User: What is the target, and where does the binder sit?

Expert: It is a ketosteroid isomerase-like protein from Actinomycetes. The site combines strands and a helix bearing aromatic side chains with neighbouring loops. All structures and binding outcomes here are computational estimates, and none has been measured.

User: Here is the target sequence: MATDTQTSRTVAGEFLERLGRQDPGGIQEPFAEEIDWHVPGSDALAWTGRRTRREEVAPYFTTMWPHFAHGRSEVVLERVIVDGGDVMLLAVFTHTVVATGKEFTTPAAMHLVVEDGRIACTRTR

And the starting design, a 94-residue minibinder: SPSFDERYDSLFAIAQSGPFGDYSFNFLIQIAILSGQAPDGNEGEAARVLLEIIEIMKEIVEEELEEDDDEEARQLLARLEELEEEFEEVARES

A model of the two together, with the target as the first chain:
């Protein structure tokens, strides 16, 4: 059955609320048991690569977040576009790298695919 | 005089402003974290990881050139190749 827009909006809201709290255990709860998530980059870094299971979601955050200063990270949500099972999140992230003390800002566009009331696929395109 | 920091800053700027779209987010995070690993004898290891990121960036720019032969994209590829050579030297010396 095709996912309706209101269901996708609710699921995206659950994901965003947990992301804003920086709760890695909670953030994977809206995900399906089997997922498709590919983070491009070097395999030498622990948070890159392909993830195919819900329990792999939390390690993305728990391996990446320690590189950033807690309390100095910000996310500004600019737009949420929802059409059926497709969610596009447009945000701007600010982080401070612990090792250098340098702040940086990056825009992000995340595509979430919602199936059966859960996030089944993510793309950062 | 040019330093490791200047080469890192050049790559960061390319990732930030280049035609990488959503990959820019991932590249910026990775480059930023790797810059913190360069001091104290880790420079060669960081360079080897940065080279993997540069390879991905070059593939994206090359695909852009195949679709639309653009002088900006040609210049960007040349800059990436220059940085690649510089980081290859760092990786080899370590």
């Amino acid at each position: 059955m095709a996912t309706d827009t209101q269901t996708s909006r609710t699921v995206a809201g659950e994901f965003l609320e947990r992301l804003g709290r920086q709760d890695p255990g909670g953030i994977q709860e809206p995900f399906a048991e089997e997922i498709d998530w590919h983070v491009p980059g070097s395999d030498a870094l622990a948070w890159t690569g392909r993830r195919t299971r819900r329990e792999e979601v939390a390690p993305y955050f728990t391996t990446m977040w320690p590189h950033f200063a807690h309390g100095r990270s910000e996310v500004v949500l600019e737009r949420v576009i929802v059409d059926g099972g497709d969610v596009m999140l447009l945000a701007v992230f600010t982080h401070t790298v612990v090792a250098t003390g340098k702040e940086f800002t990056t825009p992000a566009a995340m595509h979430l695919v919602v199936e059966d009331g859960r996030i089944a696929c993510t793309r950062t395109r | 005089s040019p330093s490791f920091d200047e080469r890192y800053d050049s790559l960061f700027a390319i990732a930030q402003s280049g035609p990488f779209g959503d990959y820019s987010f991932n590249f910026l995070i990775q480059i930023a974290i790797l810059s913190g690993q360069a001091p104290d004898g880790n420079e060669g290891e960081a360079a080897r990881v940065l080279l993997e990121i540069i390879e991905i960036m070059k593939e994206i720019v090359e695909e852009e050139l195949e679709e639309d032969d653009d002088e900006e994209a040609r210049q960007l590829l040349a800059r990436l190749e220059e940085l690649e050579e510089e980081f290859e030297e760092v990786a080899r010396e370590s």

How do they meet?

Expert: The binder's second helix supplies most contacts, with Phe25, Ile29 and Ile33 against hydrophobic target residues including Phe93, Phe104 and Trp47. Its third helix lies along the target's Gly41 to Leu45 loop. Each round mutates the reference, meaning the best design so far.

User: Does the binder gain or lose affinity with D22F, F25Q, N26W and E52L?

Expert: It is predicted to lose a great deal. Gln25 only grazes the target's Phe93, Thr106 and Ala108, where phenylalanine packed. Phe22 and Leu52 give up hydrogen bonds to the target's Arg125 and Ser42, and Trp26 moves from target Pro40 to Val39. Binder Gln30 also loses its backbone hydrogen bonds, so no single cause stands out.

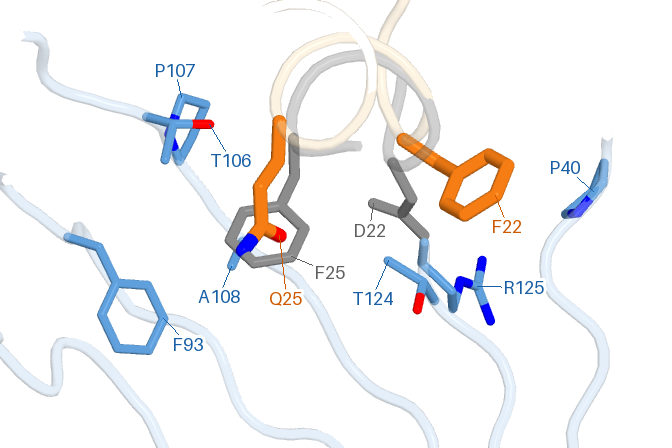
F25Q and D22F near target Phe93, Thr106 and Arg125, with old side chains gray, new ones orange and target residues blue. In every panel, a dashed line is a polar contact in that particular model; the text goes by what most predictions agree on, which may be fewer bonds.

User: Do F12L, F25Y and V49Y do anything to binding?

Expert: Yes, they weaken predicted binding. Tyr25 keeps its packing and adds a hydrogen bond to the target's His95. However, Leu12 in the first helix loses target Phe104, and Tyr49 in the third keeps target Ala44 but loses Leu45. Those losses may outweigh the new bond.

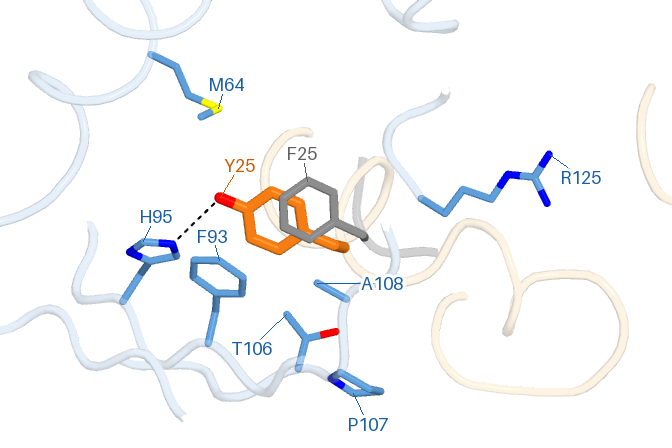
F25Y with target Phe93, His95, Thr106 and Ala108.

User: Does the binder attach better after V49A?

Expert: Yes, it is predicted to attach better. Valine packed against the target's Ala44 and Leu45, whereas alanine just brushes the loop. Binder Glu52 gains a hydrogen bond to the target's Asp43 backbone, suggesting that less bulk lets the loop settle against the helix. This becomes the reference.

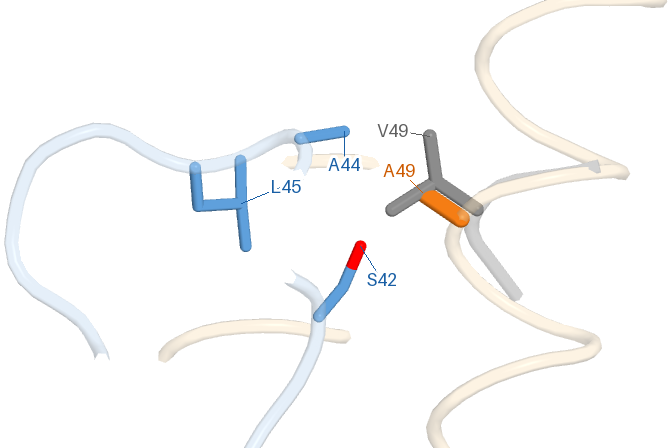
V49A beside target Ser42, Ala44 and Leu45.

User: Is affinity gained or lost with Q30M, A32Y, G36I and A49Y?

Expert: The prediction is a large loss, with no reliable binding arrangement. Methionine cannot replace Gln30's hydrogen bonds to the target's Pro40 and Ser42 backbone. The other mutations enlarge small residues facing target Phe104, Thr100 and Ala44. Crowding is plausible, but cannot be confirmed without a trustworthy structure.

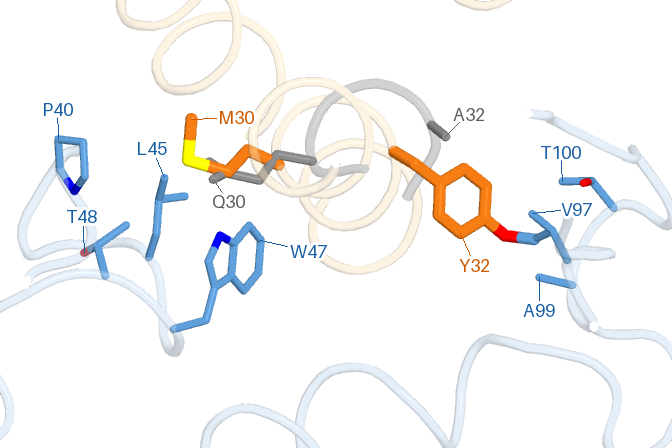
Q30M and A32Y near target Pro40, Trp47 and Val97.

User: Does I33K affect binding?

Expert: Yes, predicted binding is far weaker, and the binder's placement becomes uncertain. Ile33 nestles against the target's Trp47, His67 and Phe68. Burying a charge among those rings would probably be costly.

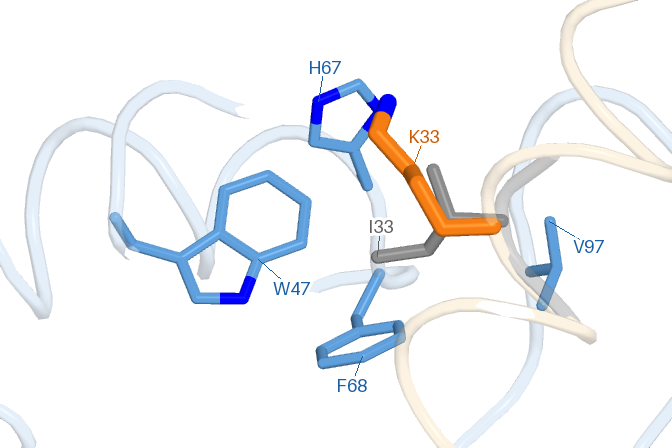
I33K, laid onto the earlier design's pose, with target Trp47, His67 and Phe68.

User: Is attachment better after Q16N, F25W and E52W?

Expert: No, it is modelled as much poorer. Trp25 reaches the target's Met110 but leaves Thr106. Trp52 bonds to the target's Gly41 backbone in place of glutamate's bonds to Ser42 and Asp43. Position 16 stays marginal, while binder Gln30 loses target Trp47. The bulky rings may disturb the fit.

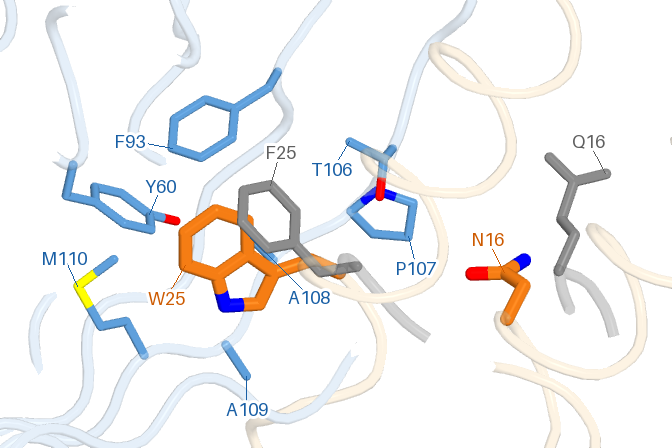
F25W and Q16N near target Phe93, Pro107 and Met110.

User: Do D22S, I33V and P39E raise or lower affinity?

Expert: They raise predicted affinity. Ser22, in the loop before the second helix, trades aspartate's salt bridge with target Arg123 for a hydrogen bond to the Arg125 backbone. Val33 keeps isoleucine's aromatic partners, and Glu39 reaches target Thr100, where proline made no lasting contact. Binder Ile29 also gains target Trp47. The credit cannot be divided, and all three enter the reference.

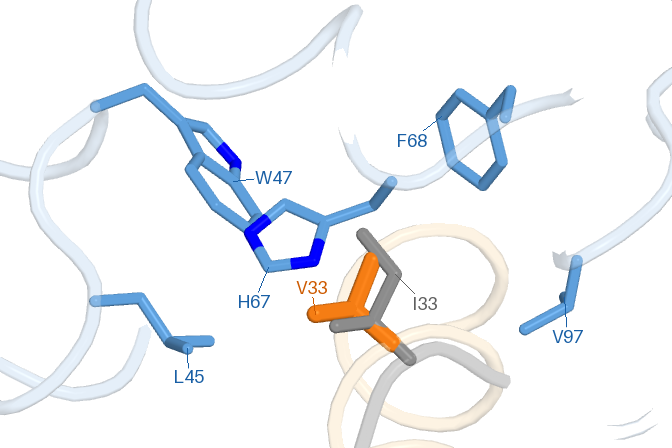
I33V against target Trp47, His67 and Phe68.

User: Do Y23E, L34Q and E52D change binding?

Expert: Yes, they are predicted to weaken it greatly. Tyr23 packed on the target's Pro40 and Thr124, and Leu34 on its Leu45; their polar replacements hardly make contact. The shorter Asp52 still bonds to target Ser42 but misses the Asp43 backbone. Both lost hydrophobic cover and lost reach could matter.

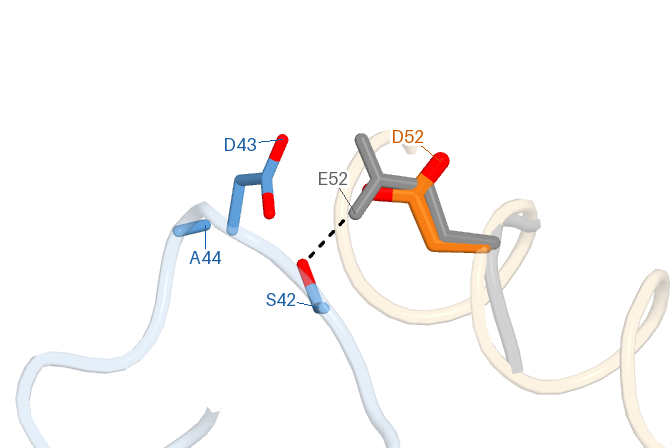
E52D beside target Ser42, Asp43 and Ala44.

User: Does the binder hold on better with I56A?

Expert: No, its predicted hold is far weaker. Ile56, in the third helix, covers the target's Gly41, which alanine fails to reach. Binder Ile53 picks up that contact, apparently without compensating. Glycine has no side chain, so the binder probably must supply the bulk here.

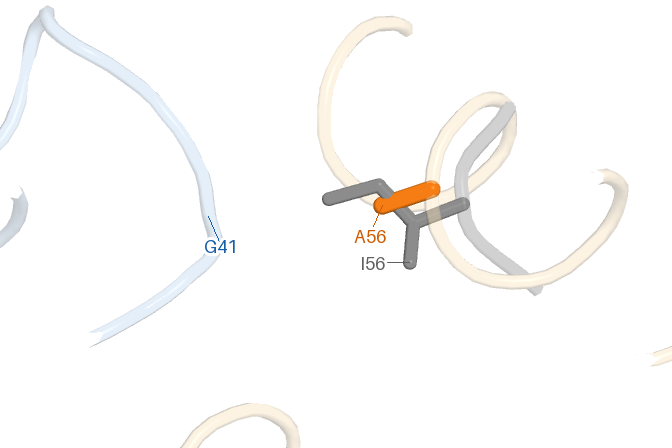
I56A opposite target Gly41.

User: Do F25Y, L34E and S35K bring a gain or a loss?

Expert: They bring a large loss in computed affinity, and the binder shifts. Tyr25 bonds to target His95 and Lys35 packs on target Thr100, but Glu34 abandons target Leu45. Binder Gln30 loses its bond to the target's Pro40 backbone. A charge replacing leucine is a plausible culprit, though it is not tested alone.

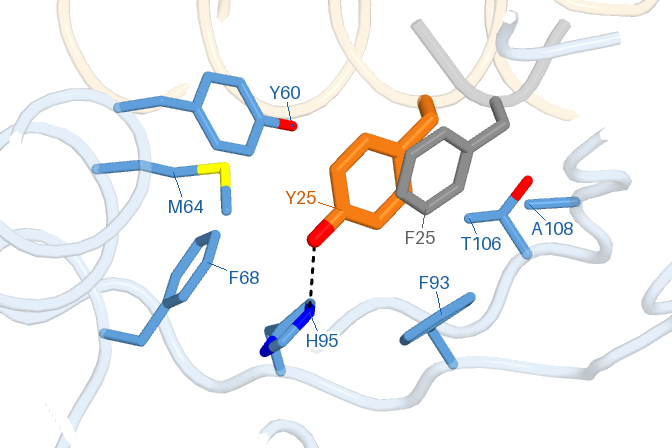
F25Y with target Phe93, His95 and Thr106.

User: Do S22Y, I29V and V90I have any effect?

Expert: Yes, predicted binding weakens. Tyr22 swaps serine's bond to the target's Arg125 backbone for packing on Met88 and Ala109. Val29 still touches target Trp47, Met64, Phe68 and Phe104, but may fill that space less well. Position 90 stays off the interface.

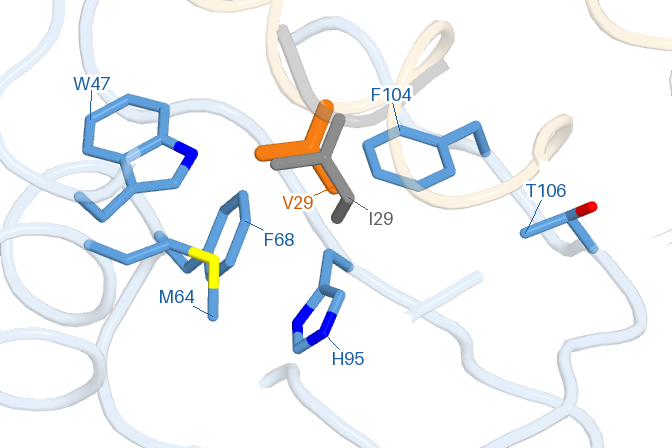
I29V among target Trp47, Met64, Phe68 and Phe104.

User: Does attachment improve with Q37R, E52L and I53V?

Expert: No, it is expected to be much worse. Positions 37 and 53 only skim the target loop, before and after. Leu52 still packs on target Ser42 but cannot hydrogen-bond to it or to the Asp43 backbone, which is the likeliest explanation.

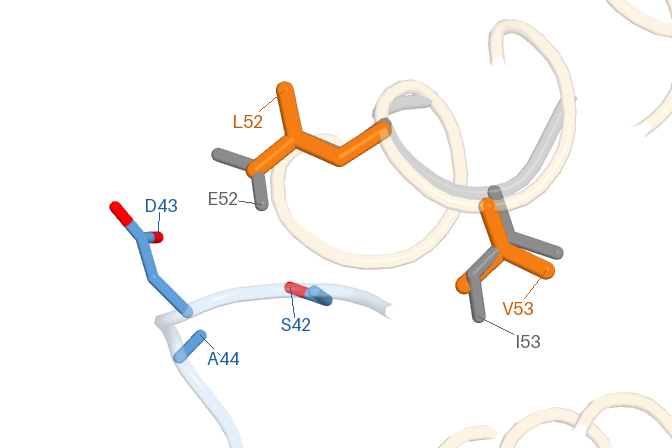
E52L and I53V beside target Ser42, Asp43 and Ala44.

User: Is affinity gained or lost with F25Y, N26A and E93S?

Expert: Neither; predicted affinity is conserved. Tyr25 adds its bond to target His95, Ala26 touches target Pro40 as asparagine did, and binder position 93 makes no steady contact. The extra bond brings no net benefit in this combination, and the reference stays.

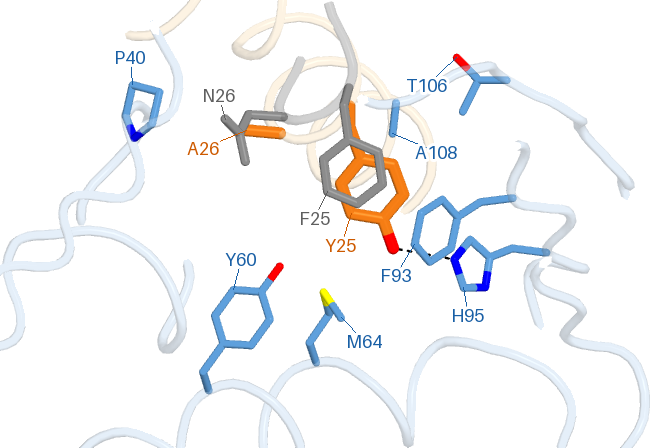
F25Y and N26A near target Pro40, Phe93 and His95.

User: Do F25Y, N26Q, L28S and S35R alter binding?

Expert: Yes, they strengthen predicted binding. Tyr25 bonds to target His95, while Gln26, longer than asparagine, reaches hydrogen bonds with target Trp47 and Tyr60. Ser28 adds a bond to target Thr106, where leucine only packed. Arg35 sits near the like-charged target Lys102, which now forms a salt bridge with binder Glu39. The new polar network probably helps, and all four join the reference.

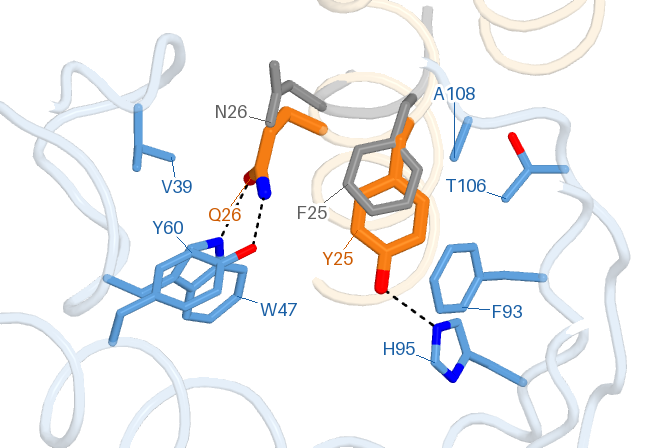
F25Y and N26Q with target Trp47, Tyr60 and His95.

User: Does the binder attach better after R35A?

Expert: No, it is predicted to attach about as before. Alanine removes the like charge near target Lys102 and makes no stable contact. Arg35 therefore seems neither a real penalty nor the source of the previous gain.

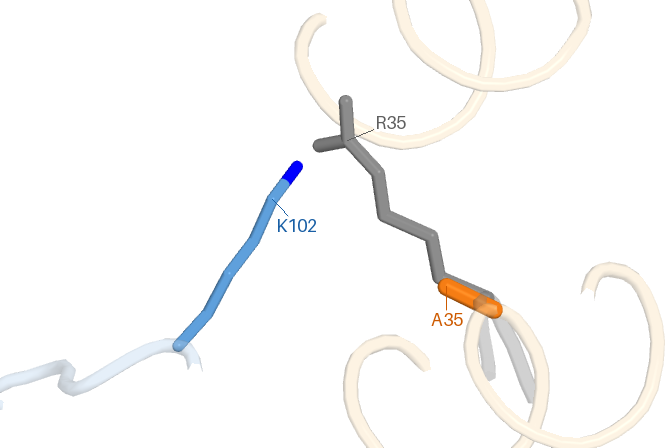
R35A near target Lys102.

User: Does Q30M alone gain or lose affinity?

Expert: It loses predicted affinity. Methionine packs on the target's Gly41, Leu45 and Thr48, but gives up Trp47 and the hydrogen bonds to the Pro40 and Ser42 backbone. Binder Glu52 also loses its bond to target Asp43. This loop appears to need a polar partner here.

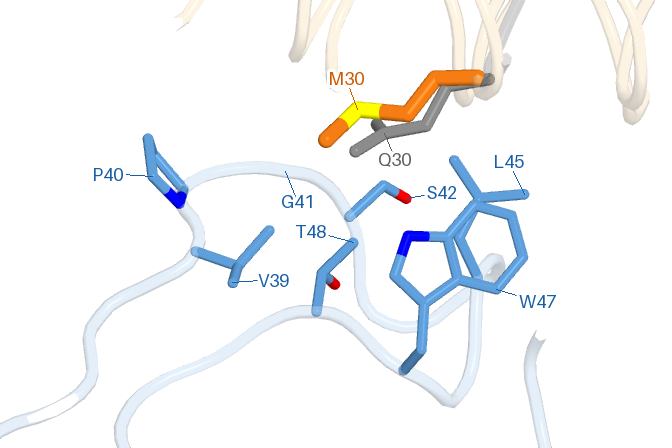
Q30M with target Pro40, Ser42, Leu45 and Trp47.

User: Does R35Q do anything to binding?

Expert: Not really; the prediction is neutral. Glutamine drops the positive charge and lightly touches target Thr100 and Lys102. Binder Glu39 loses its salt bridge and Gln16 its bond to the target's Thr105 backbone, so neither seems essential.

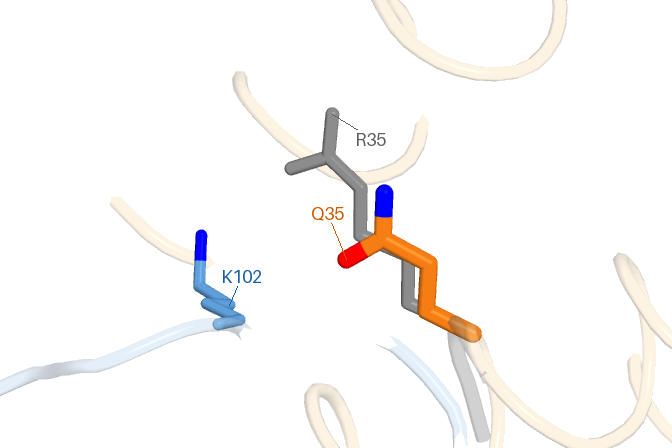
R35Q near target Lys102.

User: Is attachment better after Y23H, Q30I and V33Q?

Expert: No, it is predicted to be far worse, with no dependable placement. Tyr23 covered target Pro40 and bonded to Thr124, which the shorter histidine may not manage. Ile30 lacks glutamine's bonding amide, and Gln33 brings polarity to the target's aromatic cluster. Any of these could contribute.

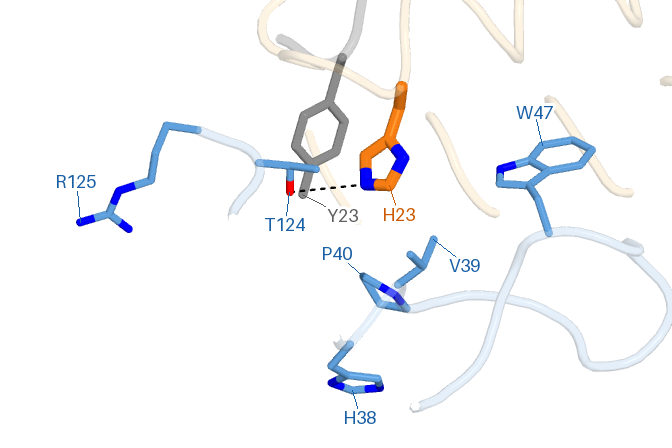
Y23H near target Pro40, Thr124 and Arg125.

User: Does F12M increase or decrease affinity?

Expert: Neither; computed affinity holds steady. Phenylalanine packs against target Phe104 and methionine merely brushes it, suggesting that this ring contact contributes little.

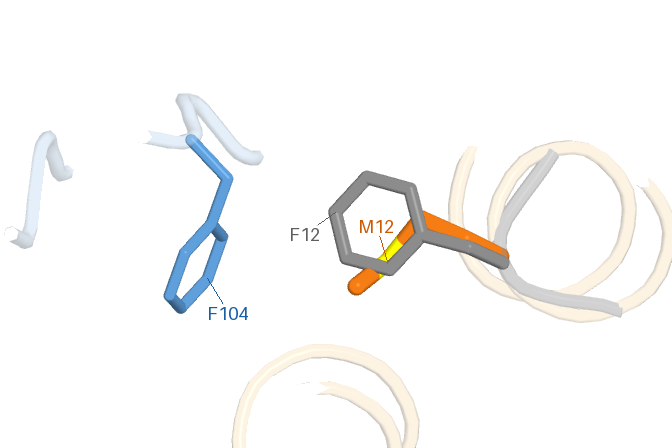
F12M beside target Phe104.

User: Which design is best overall?

Expert: The one carrying D22S, F25Y, N26Q, L28S, I33V, S35R, P39E and V49A. It has a confidently modelled interface and is predicted to bind far better than the start.

Its sequence is: SPSFDERYDSLFAIAQSGPFGSYSYQFSIQIAVLRGQAEDGNEGEAARALLEIIEIMKEIVEEELEEDDDEEARQLLARLEELEEEFEEVARES

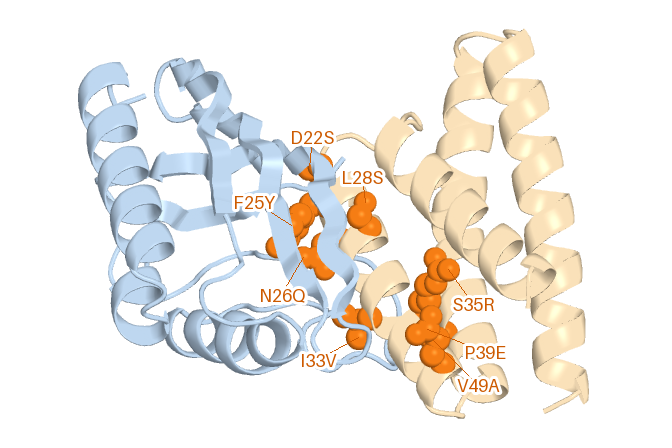
The final complex, with the target pale blue, the binder pale orange and side chains that differ from the start as orange spheres.

User: What does this target want from a binder?

Expert: The predictions favor a hydrophobic helix face bordered by well-placed hydrogen bonds. Single mutations give the clearest evidence: the binder does best with Gln30 bonding to the target's loop backbone, Ile56 covering target Gly41, a small residue at 49, and no lysine at 33, where valine or isoleucine fits the target's aromatic cluster.

Combined mutations suggest keeping binder Tyr23, Ile29 and Leu34 for packing, phenylalanine or tyrosine at 25 against target Phe93, and Glu52 for its reach to target Ser42 and Asp43. Binder Ser22, Gln26 and Ser28 supply hydrogen bonds in the best design, while positions 12 and 35 tolerate some change. The predictions disfavor charge on the hydrophobic face, extra bulk at 49, and nonpolar replacements for Gln30 or Glu52.